User: What surface of tumor protein 63 does this antibody Fv cover?

Target: GSYPTDCSIVSFLARLGCSSCLDYFTTQGLTTIYQIEHYSMDDLASLKIPEQFRHAIWKGILDHRQLHEFSSPSHLLRTPSS

Starting Fv: VH: EVQLQQSGPELVKPGASVKVSCKASGYTFTDYKIYWVKQNHGESLEWIAYIYPYRGILFYNQKFQGKATVTLDKSSSTAFMHLNSLTSEDSAVYYCARRDNGIFFWGQGTLVTVSA VL: QAVVTQESALTTSPGETVTLTCRSSTGAVTTDHYANWVQEKPDHLFSGLIGVENKRAPGVPARFSGSLTGDKAVLTITGAQTEDEAIYFCALDYGFGTVFGGGTKLTVL

Predicted structure:
Amino acid sequence: GSYPTDCSIVSFLARLGCSSCLDYFTTQGLTTIYQIEHYSMDDLASLKIPEQFRHAIWKGILDHRQLHEFSSPSHLLRTPSS
Amino acid sequence: EVQLQQSGPELVKPGASVKVSCKASGYTFTDYKIYWVKQNHGESLEWIAYIYPYRGILFYNQKFQGKATVTLDKSSSTAFMHLNSLTSEDSAVYYCARRDNGIFFWGQGTLVTVSA
Amino acid sequence: QAVVTQESALTTSPGETVTLTCRSSTGAVTTDHYANWVQEKPDHLFSGLIGVENKRAPGVPARFSGSLTGDKAVLTITGAQTEDEAIYFCALDYGFGTVFGGGTKLTVL
Repeated sequence: GSYPTDCSIVSFLARLGCSSCLDYFTTQGLTTIYQIEHYSMDDLASLKIPEQFRHAIWKGILDHRQLHEFSSPSHLLRTPSS
Repeated sequence: EVQLQQSGPELVKPGASVKVSCKASGYTFTDYKIYWVKQNHGESLEWIAYIYPYRGILFYNQKFQGKATVTLDKSSSTAFMHLNSLTSEDSAVYYCARRDNGIFFWGQGTLVTVSA
Repeated sequence: QAVVTQESALTTSPGETVTLTCRSSTGAVTTDHYANWVQEKPDHLFSGLIGVENKRAPGVPARFSGSLTGDKAVLTITGAQTEDEAIYFCALDYGFGTVFGGGTKLTVL
């Protein structure tokens, strides 16, 4: 069987020590890291995230990208088989 | 140092297509959005499209849907814009630009001239 | 379909303070529009000047400042120099797109 992976933004921010930033994401309907994995610093500023947290969050996104760089997007996002 | 090097000028006939390239250097290509911008007759600027190079996520200005197609090659850190079915109204200077916190870092521009 | 409006031309003198404005057809310009400013000098030399939160790009002189004043974005040049003669564009974000103003031709005499 497959193991669910907790890809919630809640868990992502907690691992970064940035849990105080959760509301900046949830007010925009952002709940999973996959929704933000392409974000640049420009996009984080657009969410109004305080400057002192932006670099940590961006590094967290870049680290996420590196962990998944050896996996194709189709490997990460499975469609139901018919 | 951040640089965006664009391909050279194009002189083409109506109905032809062109492909403009934009080679990025001096930074990690997948970290920033790349915009394509049209400058009409040395005057107004119009955004055409932007791309997130990480996964190739594209956003087009509706006015350029069907006219422009943006692609990229991550291995060469190069973005491309293909313009089809050219008319004299497509004659312009086309720019690529990297956006970082609202600051655009511009390529040198590519002059496209459509002449019968 | 938003339209971004700037003065078409302004004339100033060296040492003077000049203010360039940027208006949105959709209403007041707010921090959600992420107003930013671009300079075009002769030979199609485009340079970003001011970005998000009115931050100056590296190498941009302190005489350039951005602000939101009333219902518009404003670029202020405090103590204009002759080399500031250029065309200045503002750009505003609208969702997933960016709209440029028509540009202001600044002449410094």

Advisor: It covers a loop from Glu37 to Ser40, the adjoining helix bearing Asp42 and Asp43, then Lys48 and a helical face running from Glu51 toward Arg65. All structures and binding outcomes here come from prediction, not measurement.

Binder residues carry H: for heavy or L: for light, target residues have no prefix, and numbering is sequential along each chain. Each mutant is compared with the template, the best design so far.

User: What do H:T30I and H:R55I do together?

Advisor: In CDR-H1, the H:Thr30 backbone hydrogen-bonds to Arg65; in CDR-H2, H:Arg55 pairs with Glu37 and touches Pro73. Predicted affinity decreases sharply. No reliable pose emerges, so contacts cannot explain the loss, and neither mutation can be blamed alone.

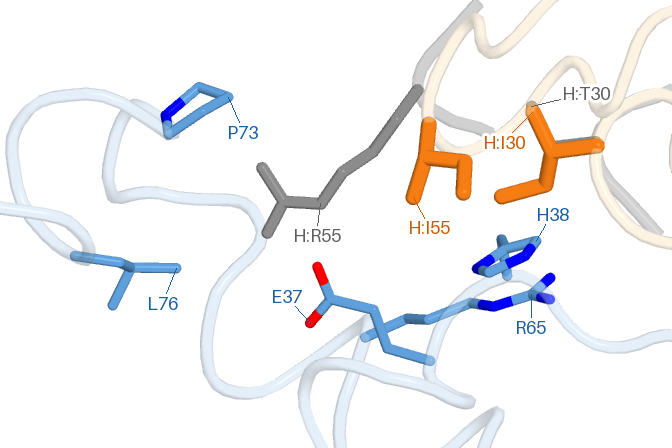
H:T30I and H:R55I overlaid on the template's pose near Glu37, Arg65 and Pro73, with old side chains gray, new ones orange and target residues blue. Throughout, dashed lines are the polar contacts of just the one model drawn; the description keeps to bonds found in a majority of the models.

User: And L:V52I?

Advisor: L:Val52, in CDR-L2, grazes Asp42 and Ala45. Predicted affinity increases, and this mutant becomes the template. Isoleucine's contact is just as marginal, and light-chain hydrogen bonds to Ser46 and Lys48 disappear, leaving the gain unexplained.

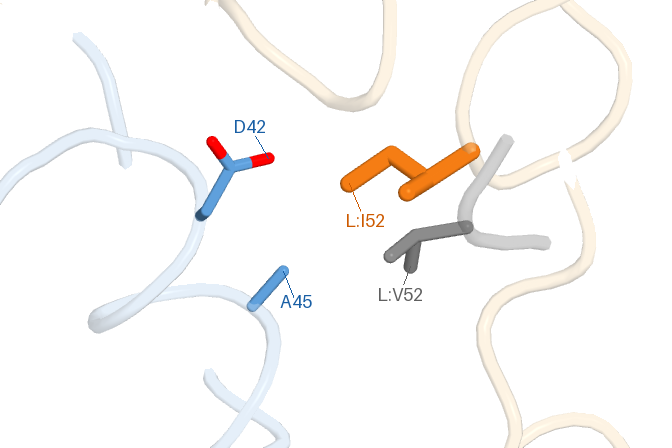
L:V52I beside Asp42 and Ala45.

User: What about H:Y52R?

Advisor: H:Tyr52, in CDR-H2, rests against His38 and Asp43, hydrogen-bonding to the latter. The mutation decreases predicted affinity. Arginine forms a salt bridge with Asp43, hydrogen-bonds to His38 and reaches Tyr39, but H:Asp31 loses Leu62 and H:Tyr32 loses Trp58. Those rearrangements may outweigh the local gains on this template.

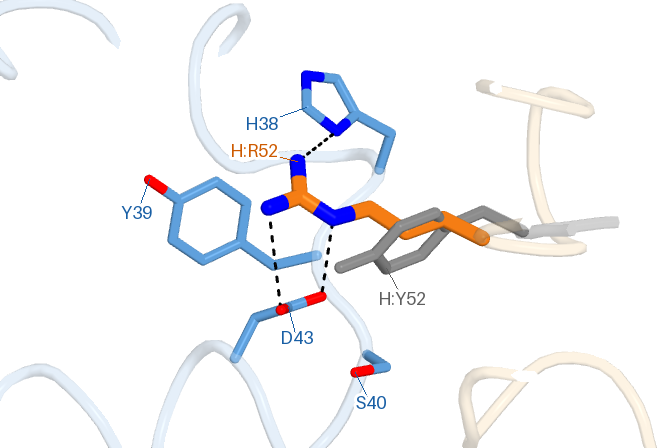
H:Y52R with His38, Tyr39 and Asp43.

User: How does H:N101F fare?

Advisor: H:Asn101, in CDR-H3, bonds to Asp42 through its backbone. Predicted affinity is essentially unchanged, so the template stays. Phenylalanine keeps that bond and adds contact with Met41 and Ala45, suggesting that the backbone matters more here than the side chain.

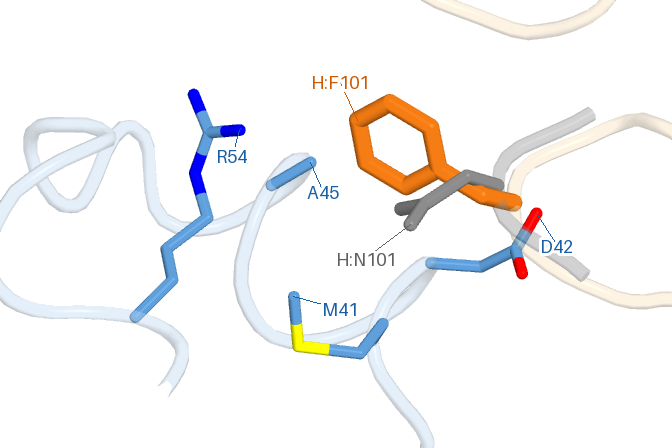
H:N101F near Met41, Asp42 and Ala45.

User: What happens with H:Y54S plus H:R55E?

Advisor: H:Tyr54, in CDR-H2, lies against Glu37, His38 and Arg65, while H:Arg55 pairs with Glu37. There is a large decrease in predicted affinity, with no trustworthy pose. Removing the ring and placing an acid near Glu37 could both contribute.

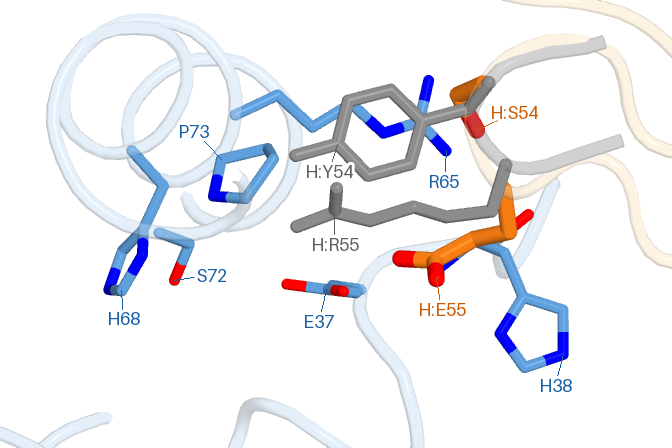
H:Y54S and H:R55E overlaid on the template's pose near Glu37, His38 and Arg65.

User: And L:Y34L?

Advisor: L:Tyr34, in CDR-L1, touches Ala45 and Ser46 and hydrogen-bonds to the Ala45 backbone. Predicted affinity increases, so the template takes this mutation. Leucine sits against Asp42 and Ala45; elsewhere, H:Arg55 bonds to His68 and L:Thr31 to Lys48. A compact hydrophobic side chain may fit this helix better.

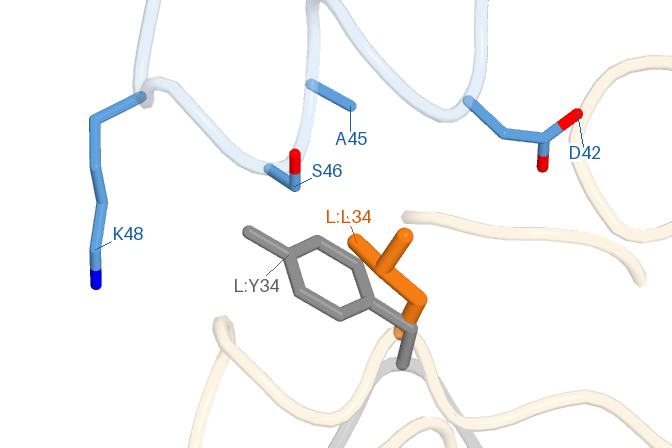
L:Y34L with Asp42, Ala45, Ser46 and Lys48.

User: What does H:T30W do?

Advisor: H:Thr30 reaches Arg65 through its backbone. Predicted affinity holds steady, and threonine stays. Tryptophan preserves the bond without adding contacts, so its bulk apparently goes unused.

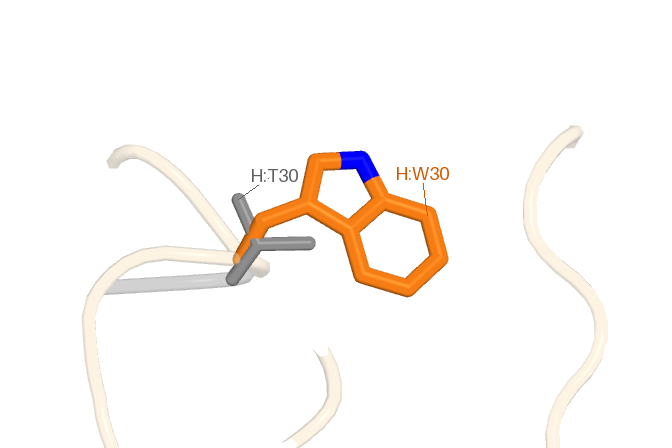
H:T30W, with no target residue near enough to draw.

User: What about H:G102I?

Advisor: The backbone of H:Gly102, in CDR-H3, hydrogen-bonds to Asp42. Predicted affinity decreases steeply. Isoleucine keeps the bond and presses against Asp42, but the pose moves and L:Leu34 loses that aspartate. There is probably too little room for a bulky side chain.

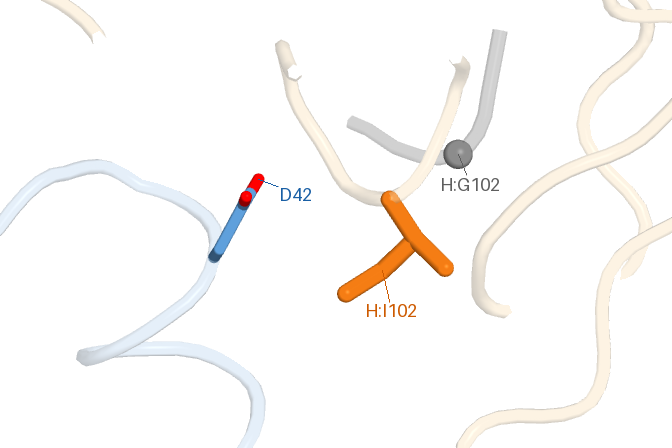
H:G102I beside Asp42.

User: And H:I57G with H:G102R?

Advisor: H:Ile57, in CDR-H2, touches His38, and H:Gly102 bonds to Asp42. This pair greatly decreases predicted affinity. Arginine adds a salt bridge to Asp42 and a hydrogen bond to Ser46, yet the binder is displaced, and H:Gly57 makes no lasting contact. Crowding may again be responsible, though losing the isoleucine could also matter.

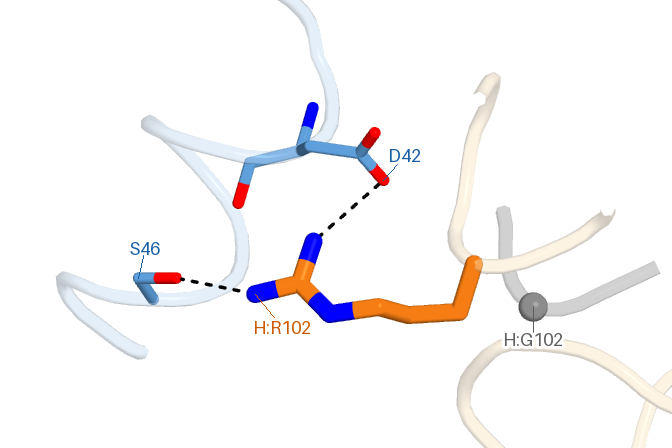
H:G102R with Asp42 and Ser46.

User: How does H:Y54N fare?

Advisor: H:Tyr54 spans Glu37, His38 and Arg65. Predicted affinity decreases markedly. Asparagine retains only Arg65, suggesting that the broad ring is needed to bridge the target's loop and helix.

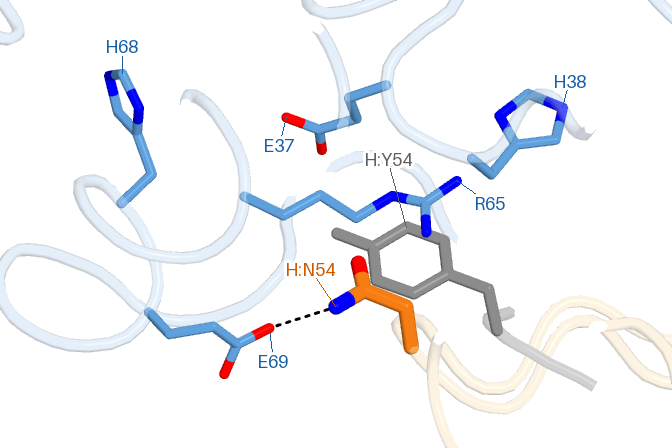
H:Y54N among Glu37, His38 and Arg65.

User: What about L:L34S plus L:K55R?

Advisor: L:Leu34 contacts Asp42 and Ala45, while L:Lys55, in CDR-L2, pairs with Glu51. Predicted affinity is about the same, and neither mutation is kept. Serine only brushes Ser46; arginine retains Glu51 but approaches the similarly charged Arg54. The binder resettles with H:Lys33 bridging to Asp42, so gains and losses may cancel.

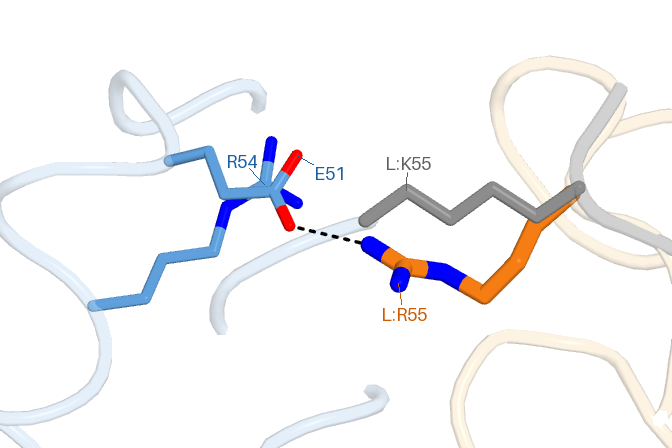
L:K55R near Glu51 and Arg54, with the template overlaid on the mutant's pose.

User: What does H:R55N do?

Advisor: H:Arg55 pairs with Glu37 and hydrogen-bonds to His68. Predicted affinity hardly moves, leaving the template in place. Asparagine trades those interactions for contact with His38, so the salt bridge seems dispensable.

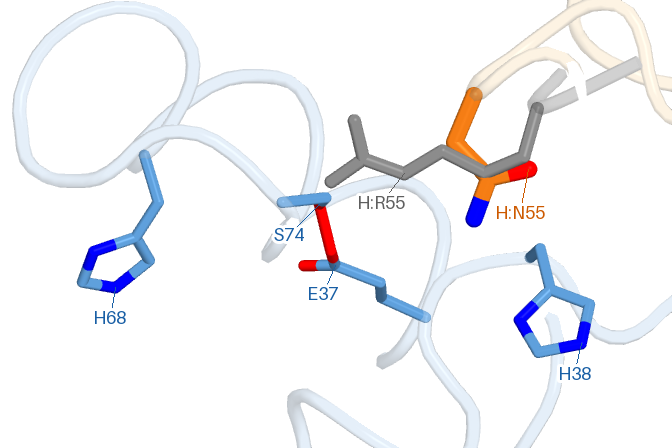
H:R55N with Glu37, His38 and His68.

User: And H:D100N?

Advisor: H:Asp100, in CDR-H3, scarcely reaches Asp42. Predicted affinity stays level, and aspartate is retained. Asparagine bonds to the Met41 backbone and touches Met41 and Trp58, but H:Lys33 loses its salt bridge to Asp43, perhaps offsetting the gain.

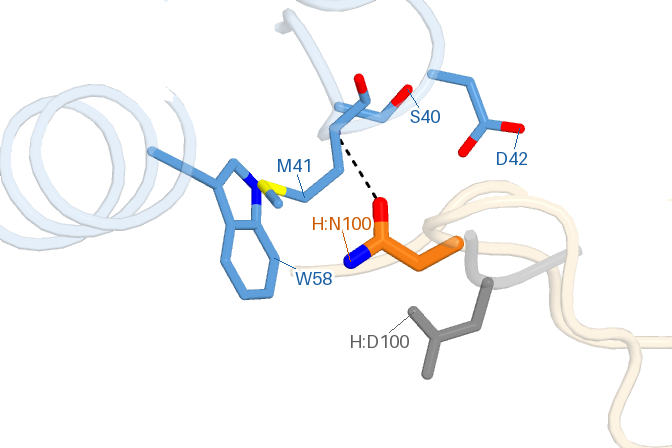
H:D100N near Met41, Asp42 and Trp58.

User: What happens with H:K33R plus H:Y52R?

Advisor: H:Lys33, in CDR-H1, pairs with Asp43, while H:Tyr52 touches His38 and bonds to Asp43. Predicted affinity increases, and both mutations enter the template. Both arginines form salt bridges with Asp43; H:Arg33 also leans on Asp42, and H:Arg52 bonds to His38 and touches Tyr39.

H:Y52R makes the same contacts in the earlier mutant where predicted affinity decreases, so its value seems to depend on context. H:K33R is never tested alone, and this template also carries L:Y34L, so the credit cannot be divided.

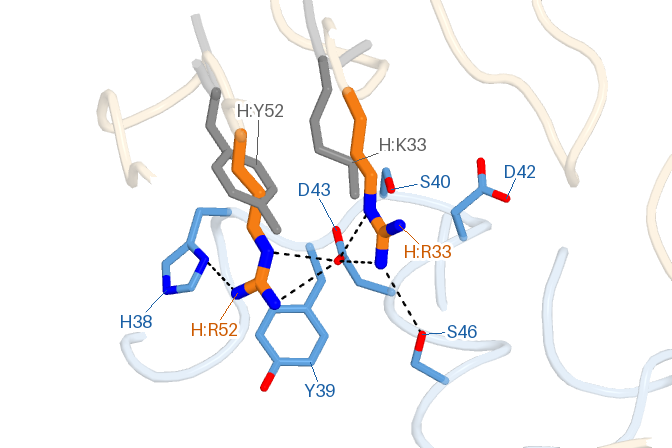
H:K33R and H:Y52R with His38, Tyr39, Asp42 and Asp43.

User: What about H:R52F?

Advisor: H:Arg52 engages His38, Tyr39 and Asp43. Predicted affinity decreases sharply. Phenylalanine still touches His38 and Asp43, but the hydrogen bond and salt bridge vanish and the pose changes. Unlike tyrosine or arginine, its side chain cannot donate a hydrogen bond to Asp43, a likely reason for the loss.

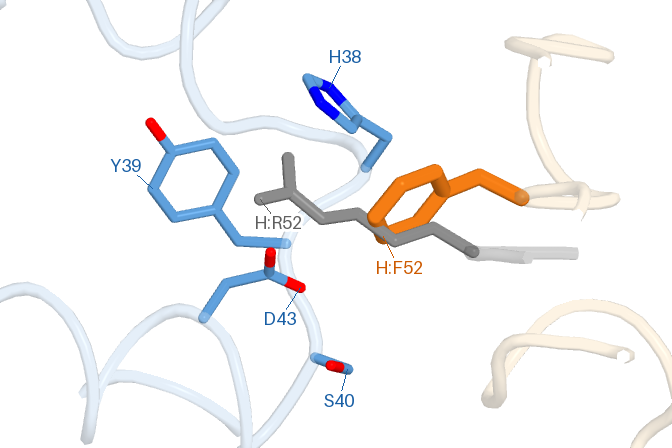
H:R52F beside His38, Tyr39 and Asp43.

User: Which design is best overall?

Advisor: It is the template carrying L:V52I, L:Y34L, H:K33R and H:Y52R. Its predicted affinity is far above that of the starting Fv, and its interface is modelled with confidence.

Final Fv: VH: EVQLQQSGPELVKPGASVKVSCKASGYTFTDYRIYWVKQNHGESLEWIAYIRPYRGILFYNQKFQGKATVTLDKSSSTAFMHLNSLTSEDSAVYYCARRDNGIFFWGQGTLVTVSA VL: QAVVTQESALTTSPGETVTLTCRSSTGAVTTDHLANWVQEKPDHLFSGLIGIENKRAPGVPARFSGSLTGDKAVLTITGAQTEDEAIYFCALDYGFGTVFGGGTKLTVL

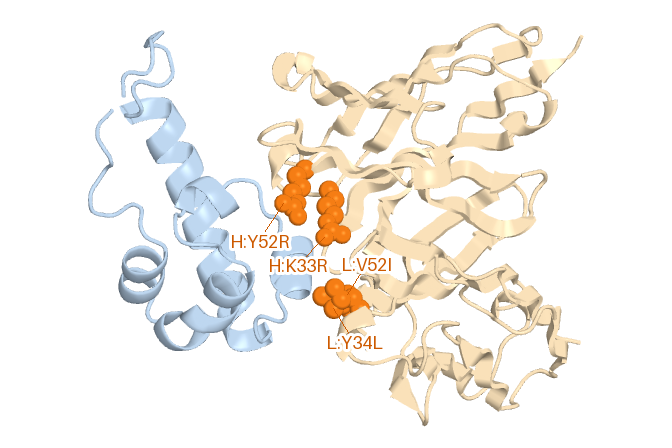
The final complex, with the target pale blue, the binder pale orange and the mutated side chains as orange spheres.

User: What does this target want from a binder?

Advisor: The predictions favor positive charge around Asp42 and Asp43, supplied by H:Arg33 and H:Arg52 together, alongside H:Arg99. They also favor a broad ring at H:Tyr54, a compact hydrophobic residue at L:Leu34, and a close CDR-H3 backbone approach to Asp42 through H:Asn101 and H:Gly102. L:Ile52 is preferred for unclear reasons. Salt bridges from H:Asp31 to Arg65, L:Asp32 to Lys48, L:Glu53 to Arg54 and L:Lys55 to Glu51 surround this core, though no mutation removes them to test their worth.

The predictions argue against adding bulk at H:Gly102, shrinking H:Tyr54, replacing H:Arg52 with a nonpolar ring, or combining H:T30I with H:R55I. Extra contacts alone do not reliably increase predicted affinity, particularly when they disturb the rest of the interface.